Substitutions in a Nanobody Against a DUF721 Domain-Containing Protein

The target is a DUF721 domain-containing protein from Burkholderiales: MASAPRRPGAPPLPSSTLAIGQALAGSEPLALLARRMRESQDRLAAITPLLPPAMRSSVRAGPIDDTGWSLLASSNAVAAKLRQMLPALEAHLRTRGWDGPPLRVKLLGPG

The starting nanobody, numbered sequentially along its chain: QVQLQESGGGLVQPGGSLRLSCAASGTDISYRTTGWYRQAPGKERELVASIRGSGRTKYAESVEGRFTISRDNVKNTLYLQMNSLKPEDTAMYYCRDVAYDSWGQGTQVTVSS

Every structure here is modelled, and every verdict on binding is computed from the predicted interface; nothing has been measured.

1. Assuming the variant with glycine 53 to tyrosine (CDR2) and tyrosine 100 to histidine (CDR3) were built, would it beat the starting design at binding the target? Probably not; it is predicted to fall short. In the starting design, Gly53 only grazes the target's Asp99, while Tyr100 hydrogen-bonds to the target's Asp42 and packs against Asp42 and Trp98. The variant's modelled complex is too uncertain to show what replaces those contacts, and the two substitutions can't be separated. The start remains the running best.

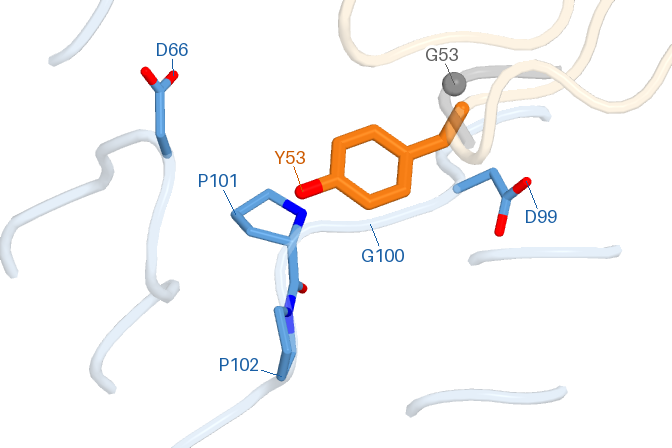
Glycine 53 to tyrosine, laid onto the earlier design's pose, with target residues Asp66, Asp99, Gly100, Pro101 and Pro102; the old side chain is gray, the new one orange and the target blue. The close-ups each come from a single predicted structure, whose polar contacts are dashed; a bond that most other predictions lack is treated as absent in the text.

2. Would the threonine 33 to leucine variant, changed in CDR1, bind the target better or worse than the running best? Better, by prediction. Yet position 33 does the same listed work before and after: a backbone-to-backbone hydrogen bond with the target's Gly97, and packing on that glycine. Perhaps leucine's greasier side chain simply suits the spot better than threonine's polar one. Nearby, Tyr31 gains a hydrogen bond to the backbone of the target's Asp65, and Arg32 now packs on Glu39. Leu33 is carried forward in the new running best.

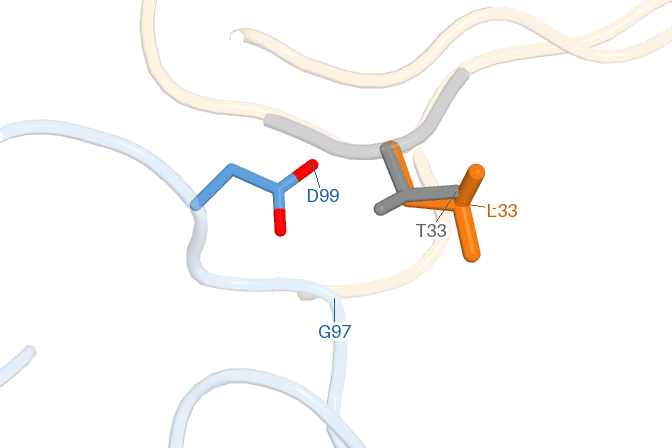
Threonine 33 to leucine, with target residues Gly97 and Asp99.

3. Does changing two CDR3 neighbors, alanine 99 to valine and tyrosine 100 to lysine, sacrifice binding strength? Yes, and the predicted loss is large. Val99 still packs on the target's Gly97 and Trp98, as Ala99 did. Lys100, however, merely brushes Asp42, where Tyr100 had a hydrogen bond and packing on both Asp42 and Trp98. A likely factor is the missing aromatic ring, though valine's share is unknown. Tyr31 also shifts, trading its hydrogen bonds to the backbone of Asp65 and Asp66 for contacts with Arg36 and Ile64. The running best stands.

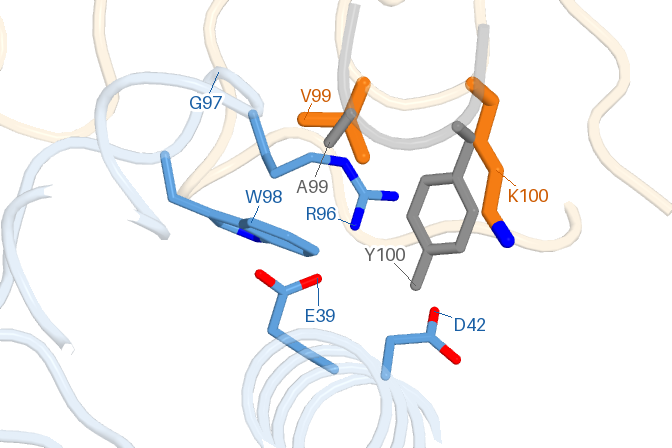
Alanine 99 to valine and tyrosine 100 to lysine, with target residues Glu39, Asp42, Arg96, Gly97 and Trp98.

4. Assuming the variant with glycine 26 to tyrosine and leucine 33 to glutamate, both in CDR1, were built, would it beat the running best? Probably not; it is predicted to fall far short. That may surprise you, because Tyr26 gains packing on the target's Arg38 and a hydrogen bond to it from its own backbone, where Gly26 barely met Arg35. Glu33 even keeps Leu33's contacts with Gly97. The contacts at these two positions don't explain the drop; one possibility is that a charged side chain suits position 33 poorly. The running best is unchanged.

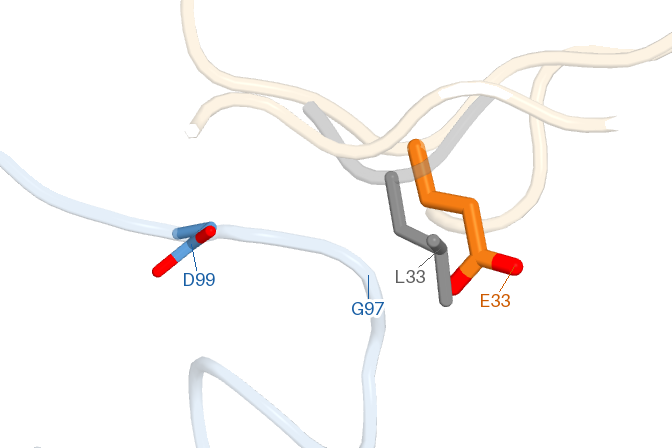
Leucine 33 to glutamate, with target residues Gly97 and Asp99.

5. Would the variant with arginine 32 to tyrosine and leucine 33 to phenylalanine, side by side in CDR1, bind better or worse than the running best? Much worse, according to the prediction. Arg32 forms a salt bridge with the target's Glu39 and packs on Glu39 and Trp98, despite having the like-charged Arg43 close by. Tyrosine carries no positive charge to keep that salt bridge, which may be part of the cost. The new pose is too uncertain to read, and phenylalanine's part can't be isolated. Arg32 and Leu33 stay.

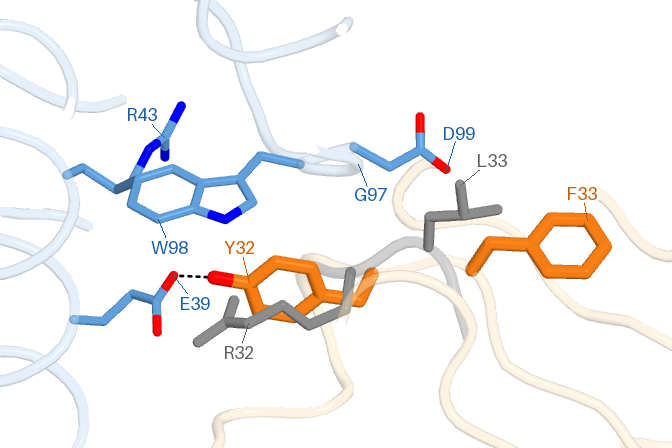
Arginine 32 to tyrosine and leucine 33 to phenylalanine, with target residues Glu39, Arg43, Gly97, Trp98 and Asp99.

6. Does alanine 99 to tyrosine, in CDR3, sacrifice binding strength? Yes, a great deal of it, by prediction. Ala99 is a small residue packed on the target's Gly97 and Trp98. This time the substitution stands alone, so the loss belongs to it. The model offers no dependable contacts for Tyr99, but its much greater bulk is a reasonable suspect. Ala99 is kept.

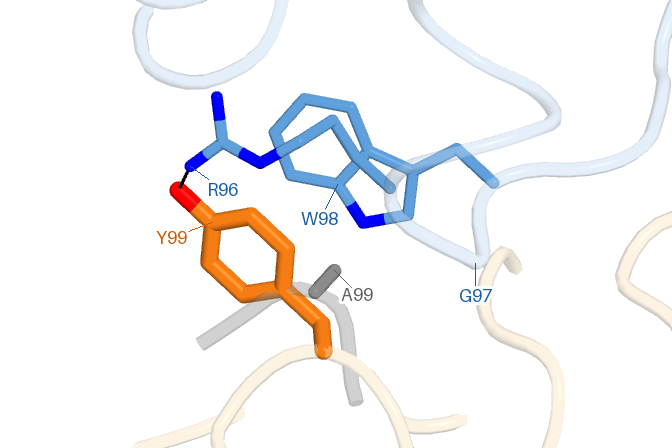
Alanine 99 to tyrosine, with target residues Arg96, Gly97 and Trp98.

7. Assuming the variant with tyrosine 31 to lysine (CDR1) and arginine 52 to asparagine (CDR2) were built, would it beat the running best? Probably not; the predicted shortfall is large. Tyr31 packs on the target's Gly100 and Pro101 and hydrogen-bonds around Asp65, Asp66 and Asp99, while its backbone also reaches Arg43. Arg52 makes a salt bridge with Asp99. Lysine has no aromatic ring and asparagine has no charge, so either change could hurt; with no trustworthy pose, the blame can't be divided. Neither is carried forward.

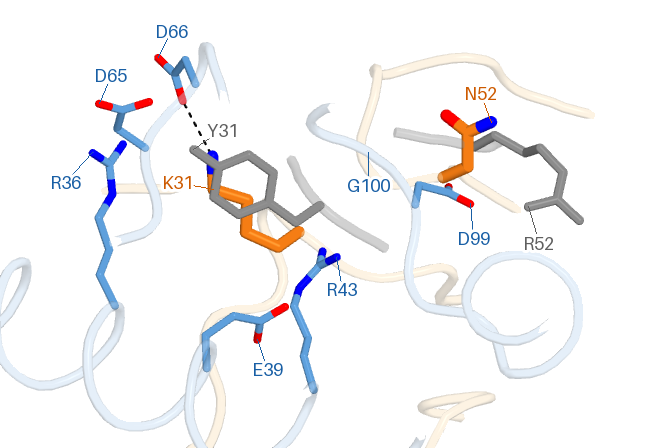
Tyrosine 31 to lysine and arginine 52 to asparagine, with target residues Arg36, Glu39, Arg43, Asp65, Asp66, Asp99 and Gly100.

8. Would the tyrosine 100 to asparagine variant, changed in CDR3, bind better or worse than the running best? Far worse, the model expects. Tyr100's hydrogen bond to the target's Asp42 disappears, along with its packing on Asp42, and only a faint touch on Trp98 survives. Asparagine is polar but smaller and not aromatic, which probably leaves it unable to fill tyrosine's role. Here the substitution is alone, so position 100 itself matters. Tyr100 remains.

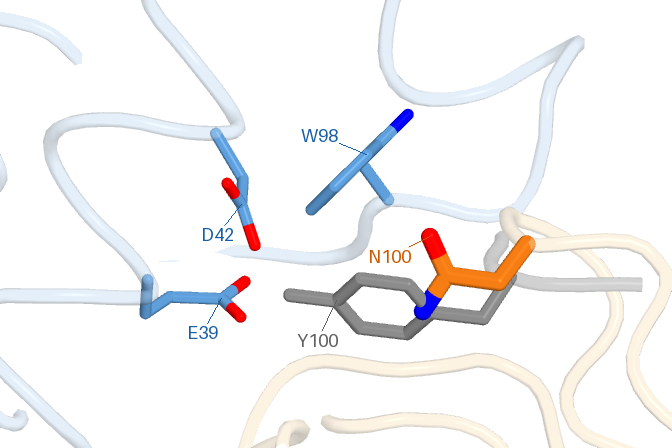
Tyrosine 100 to asparagine, with target residues Glu39, Asp42 and Trp98.

9. Does combining leucine 33 to phenylalanine (CDR1) with glycine 53 to arginine (CDR2) sacrifice binding strength? Yes, some is predicted to be lost. Arg53 looks attractive: it adds a salt bridge with the target's Asp66 and packing on Asp99 and Gly100, while keeping Gly53's backbone hydrogen bond to Asp99. Phe33 retains Leu33's contacts with Gly97. Against that, Tyr31 loses its hydrogen bonds to the backbone of Asp65 and Asp66, and Arg32 no longer packs on Glu39. Perhaps the new charge pairing doesn't repay those losses. The running best holds.

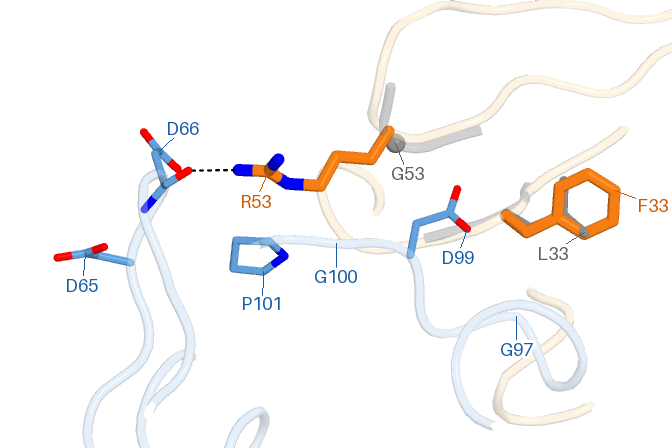
Leucine 33 to phenylalanine and glycine 53 to arginine, with target residues Asp65, Asp66, Gly97, Asp99, Gly100 and Pro101.

10. Assuming the alanine 99 to histidine variant were built, would it beat the running best? Probably not; it is predicted to trail by a wide margin. The residue replaced is again the small CDR3 alanine that packs on the target's Gly97 and Trp98. Histidine is larger and more polar, and its size may be the problem, although the uncertain pose cannot confirm that. Ala99 stays in place.

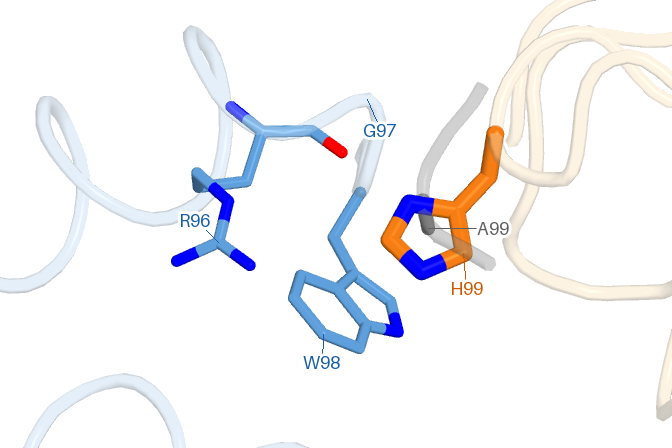
Alanine 99 to histidine, with target residues Arg96, Gly97 and Trp98.

11. Would the variant with tyrosine 31 to glutamine (CDR1) and tyrosine 100 to asparagine (CDR3) bind better or worse than the running best? Much worse, by prediction. Two aromatic residues go at once: Tyr31, packed on the target's Gly100 and Pro101, and Tyr100, packed on Asp42 and Trp98. Asparagine 100 was already costly alone, so glutamine's own effect stays hidden, and no reliable pose helps. Both tyrosines are retained.

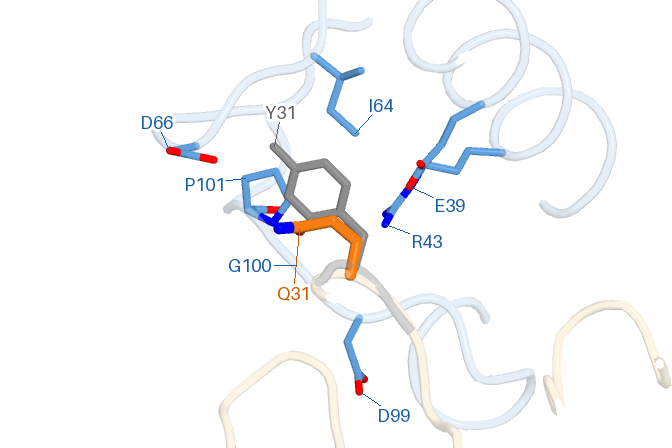
Tyrosine 31 to glutamine, laid onto the earlier design's pose, with target residues Glu39, Arg43, Ile64, Asp66, Asp99, Gly100 and Pro101.

12. Does arginine 32 to glycine, in CDR1, sacrifice binding strength? Yes, heavily, the prediction says. Glycine has no side chain to offer the target's Glu39 a salt bridge or to pack on Trp98, which likely explains much of the loss. The new pose is unclear, but the substitution is alone, so the cost is its own. Arg32 is kept.

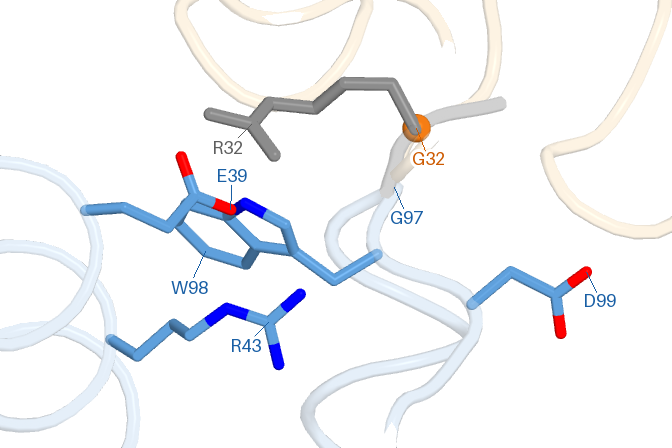
Arginine 32 to glycine, with target residues Glu39, Arg43, Gly97, Trp98 and Asp99.

13. Assuming the alanine 99 to tryptophan variant were built, would it beat the running best? Probably not; a large predicted deficit separates them. Could a big aromatic side chain in CDR3 exploit the target's Trp98? No dependable pose shows it doing so. Tryptophan is far bulkier than alanine, and crowding is again a plausible reason. The running best keeps Ala99.

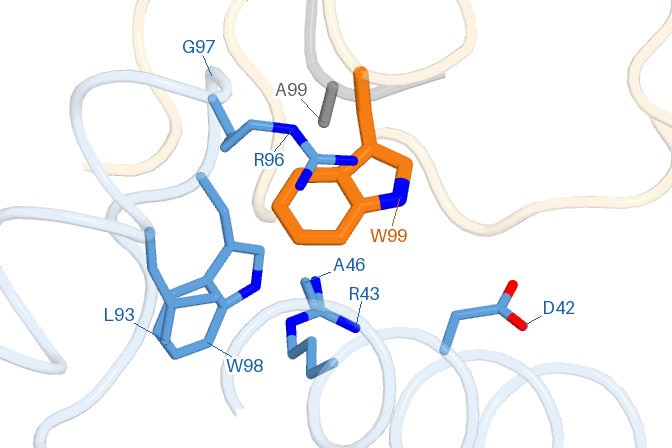
Alanine 99 to tryptophan, with target residues Asp42, Arg43, Ala46, Leu93, Arg96, Gly97 and Trp98.

14. Would the aspartate 28 to asparagine variant, changed in CDR1, bind better or worse than the running best? Neither; the two are predicted to be about the same. Asp28 sits near the target's Glu39, like charge beside like, and Asn28 makes no steady contact. Removing the charge might ease some repulsion, but Arg32 also stops packing on Glu39. Asp28 stays for now.

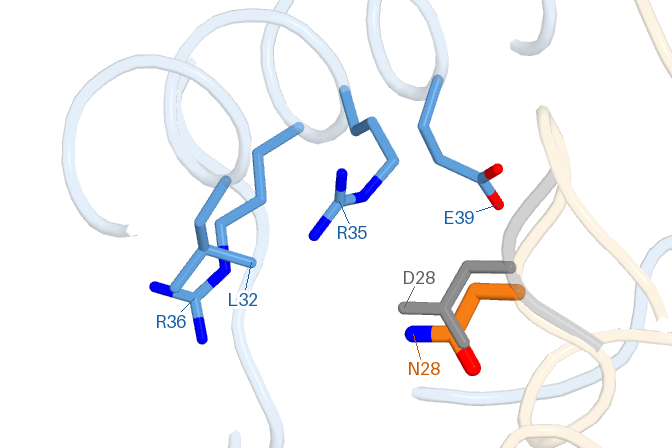
Aspartate 28 to asparagine, with target residues Leu32, Arg35, Arg36 and Glu39.

15. Does pairing aspartate 28 to serine with tyrosine 31 to phenylalanine, both in CDR1, sacrifice binding strength? No, predicted strength improves. Phe31 gives up Tyr31's hydrogen bonds to the target's Arg43, Asp65 and Asp66, yet it packs on Asp66, Asp99, Gly100 and Pro101 and keeps the backbone-to-backbone bond with Asp99. Ser28, like Asn28, has no steady contact. The gain may reflect a less polar aromatic ring at position 31, but no variant tests either substitution alone. Both are carried forward, joining Leu33 in the new running best.

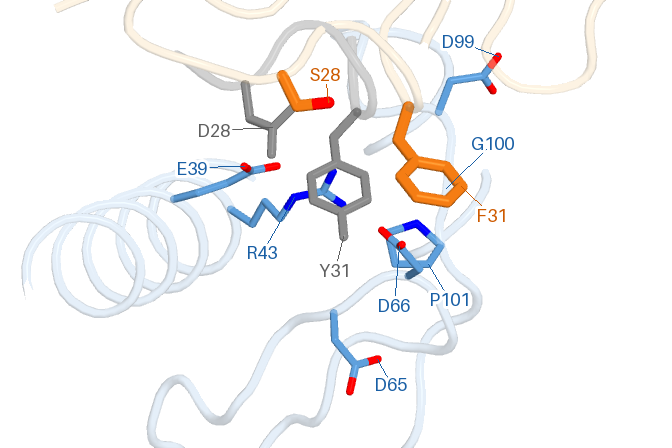
Aspartate 28 to serine and tyrosine 31 to phenylalanine, with target residues Glu39, Arg43, Asp65, Asp66, Asp99, Gly100 and Pro101.

16. Assuming the glycine 26 to lysine variant, changed in CDR1, were built, would it beat the running best? Probably not; they are predicted to be even. Gly26 only skims the target's Arg35 and Arg38, and Lys26 only skims Arg35. Lysine and arginine are both positive, so there is little attraction to win here. Phe31 loses its packing on Asp99, with no clear predicted penalty. Gly26 stays.

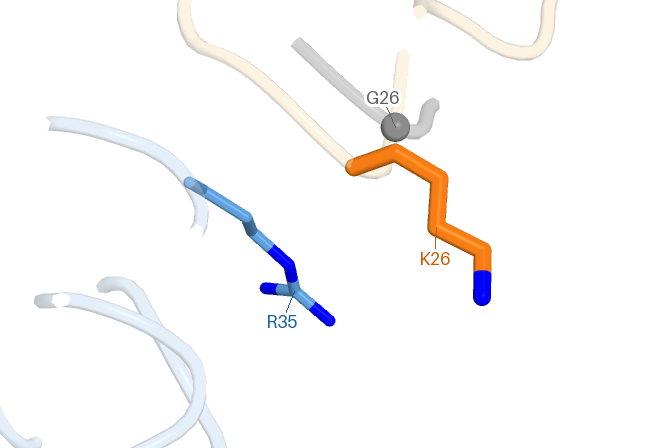
Glycine 26 to lysine, with target residue Arg35.

The overall best therefore carries Ser28, Phe31 and Leu33, and is predicted to bind far better than the start, with moderate confidence in its interface: QVQLQESGGGLVQPGGSLRLSCAASGTSISFRLTGWYRQAPGKERELVASIRGSGRTKYAESVEGRFTISRDNVKNTLYLQMNSLKPEDTAMYYCRDVAYDSWGQGTQVTVSS

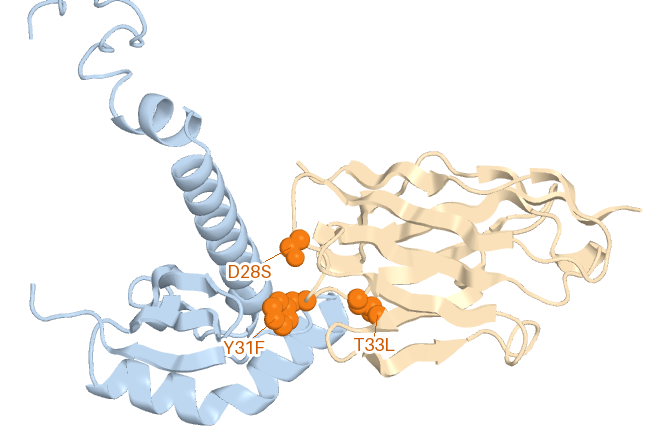
The whole final complex, with the target pale blue, the binder pale orange and the side chains that differ from the start shown as orange spheres.

So what does this target want from a binder? The predictions favor an aromatic residue at position 31, set against the target's Asp66, Asp99, Gly100 and Pro101; phenylalanine appears in the best design, though its gain is shared with Ser28. They favor a positive arginine at 32, facing Glu39 and Trp98, and a nonpolar leucine at 33, against Gly97. Glutamate and phenylalanine at 33 appeared only in weaker combinations, so neither is judged alone. In CDR3, keep alanine at 99, where tyrosine, histidine and tryptophan each cost heavily, and tyrosine at 100, which meets Asp42 and Trp98. Arg52, with its salt bridge to Asp99, looks worth keeping, though it was changed only alongside Tyr31. Gly53 is also safest left alone, since both replacements came in losing pairs. Positions 26 and 28 seem more tolerant: lysine at 26 and asparagine at 28 made little predicted difference. Above all, avoid bulk at 99 and the loss of charge at 32, and don't assume that an added contact means a better binder.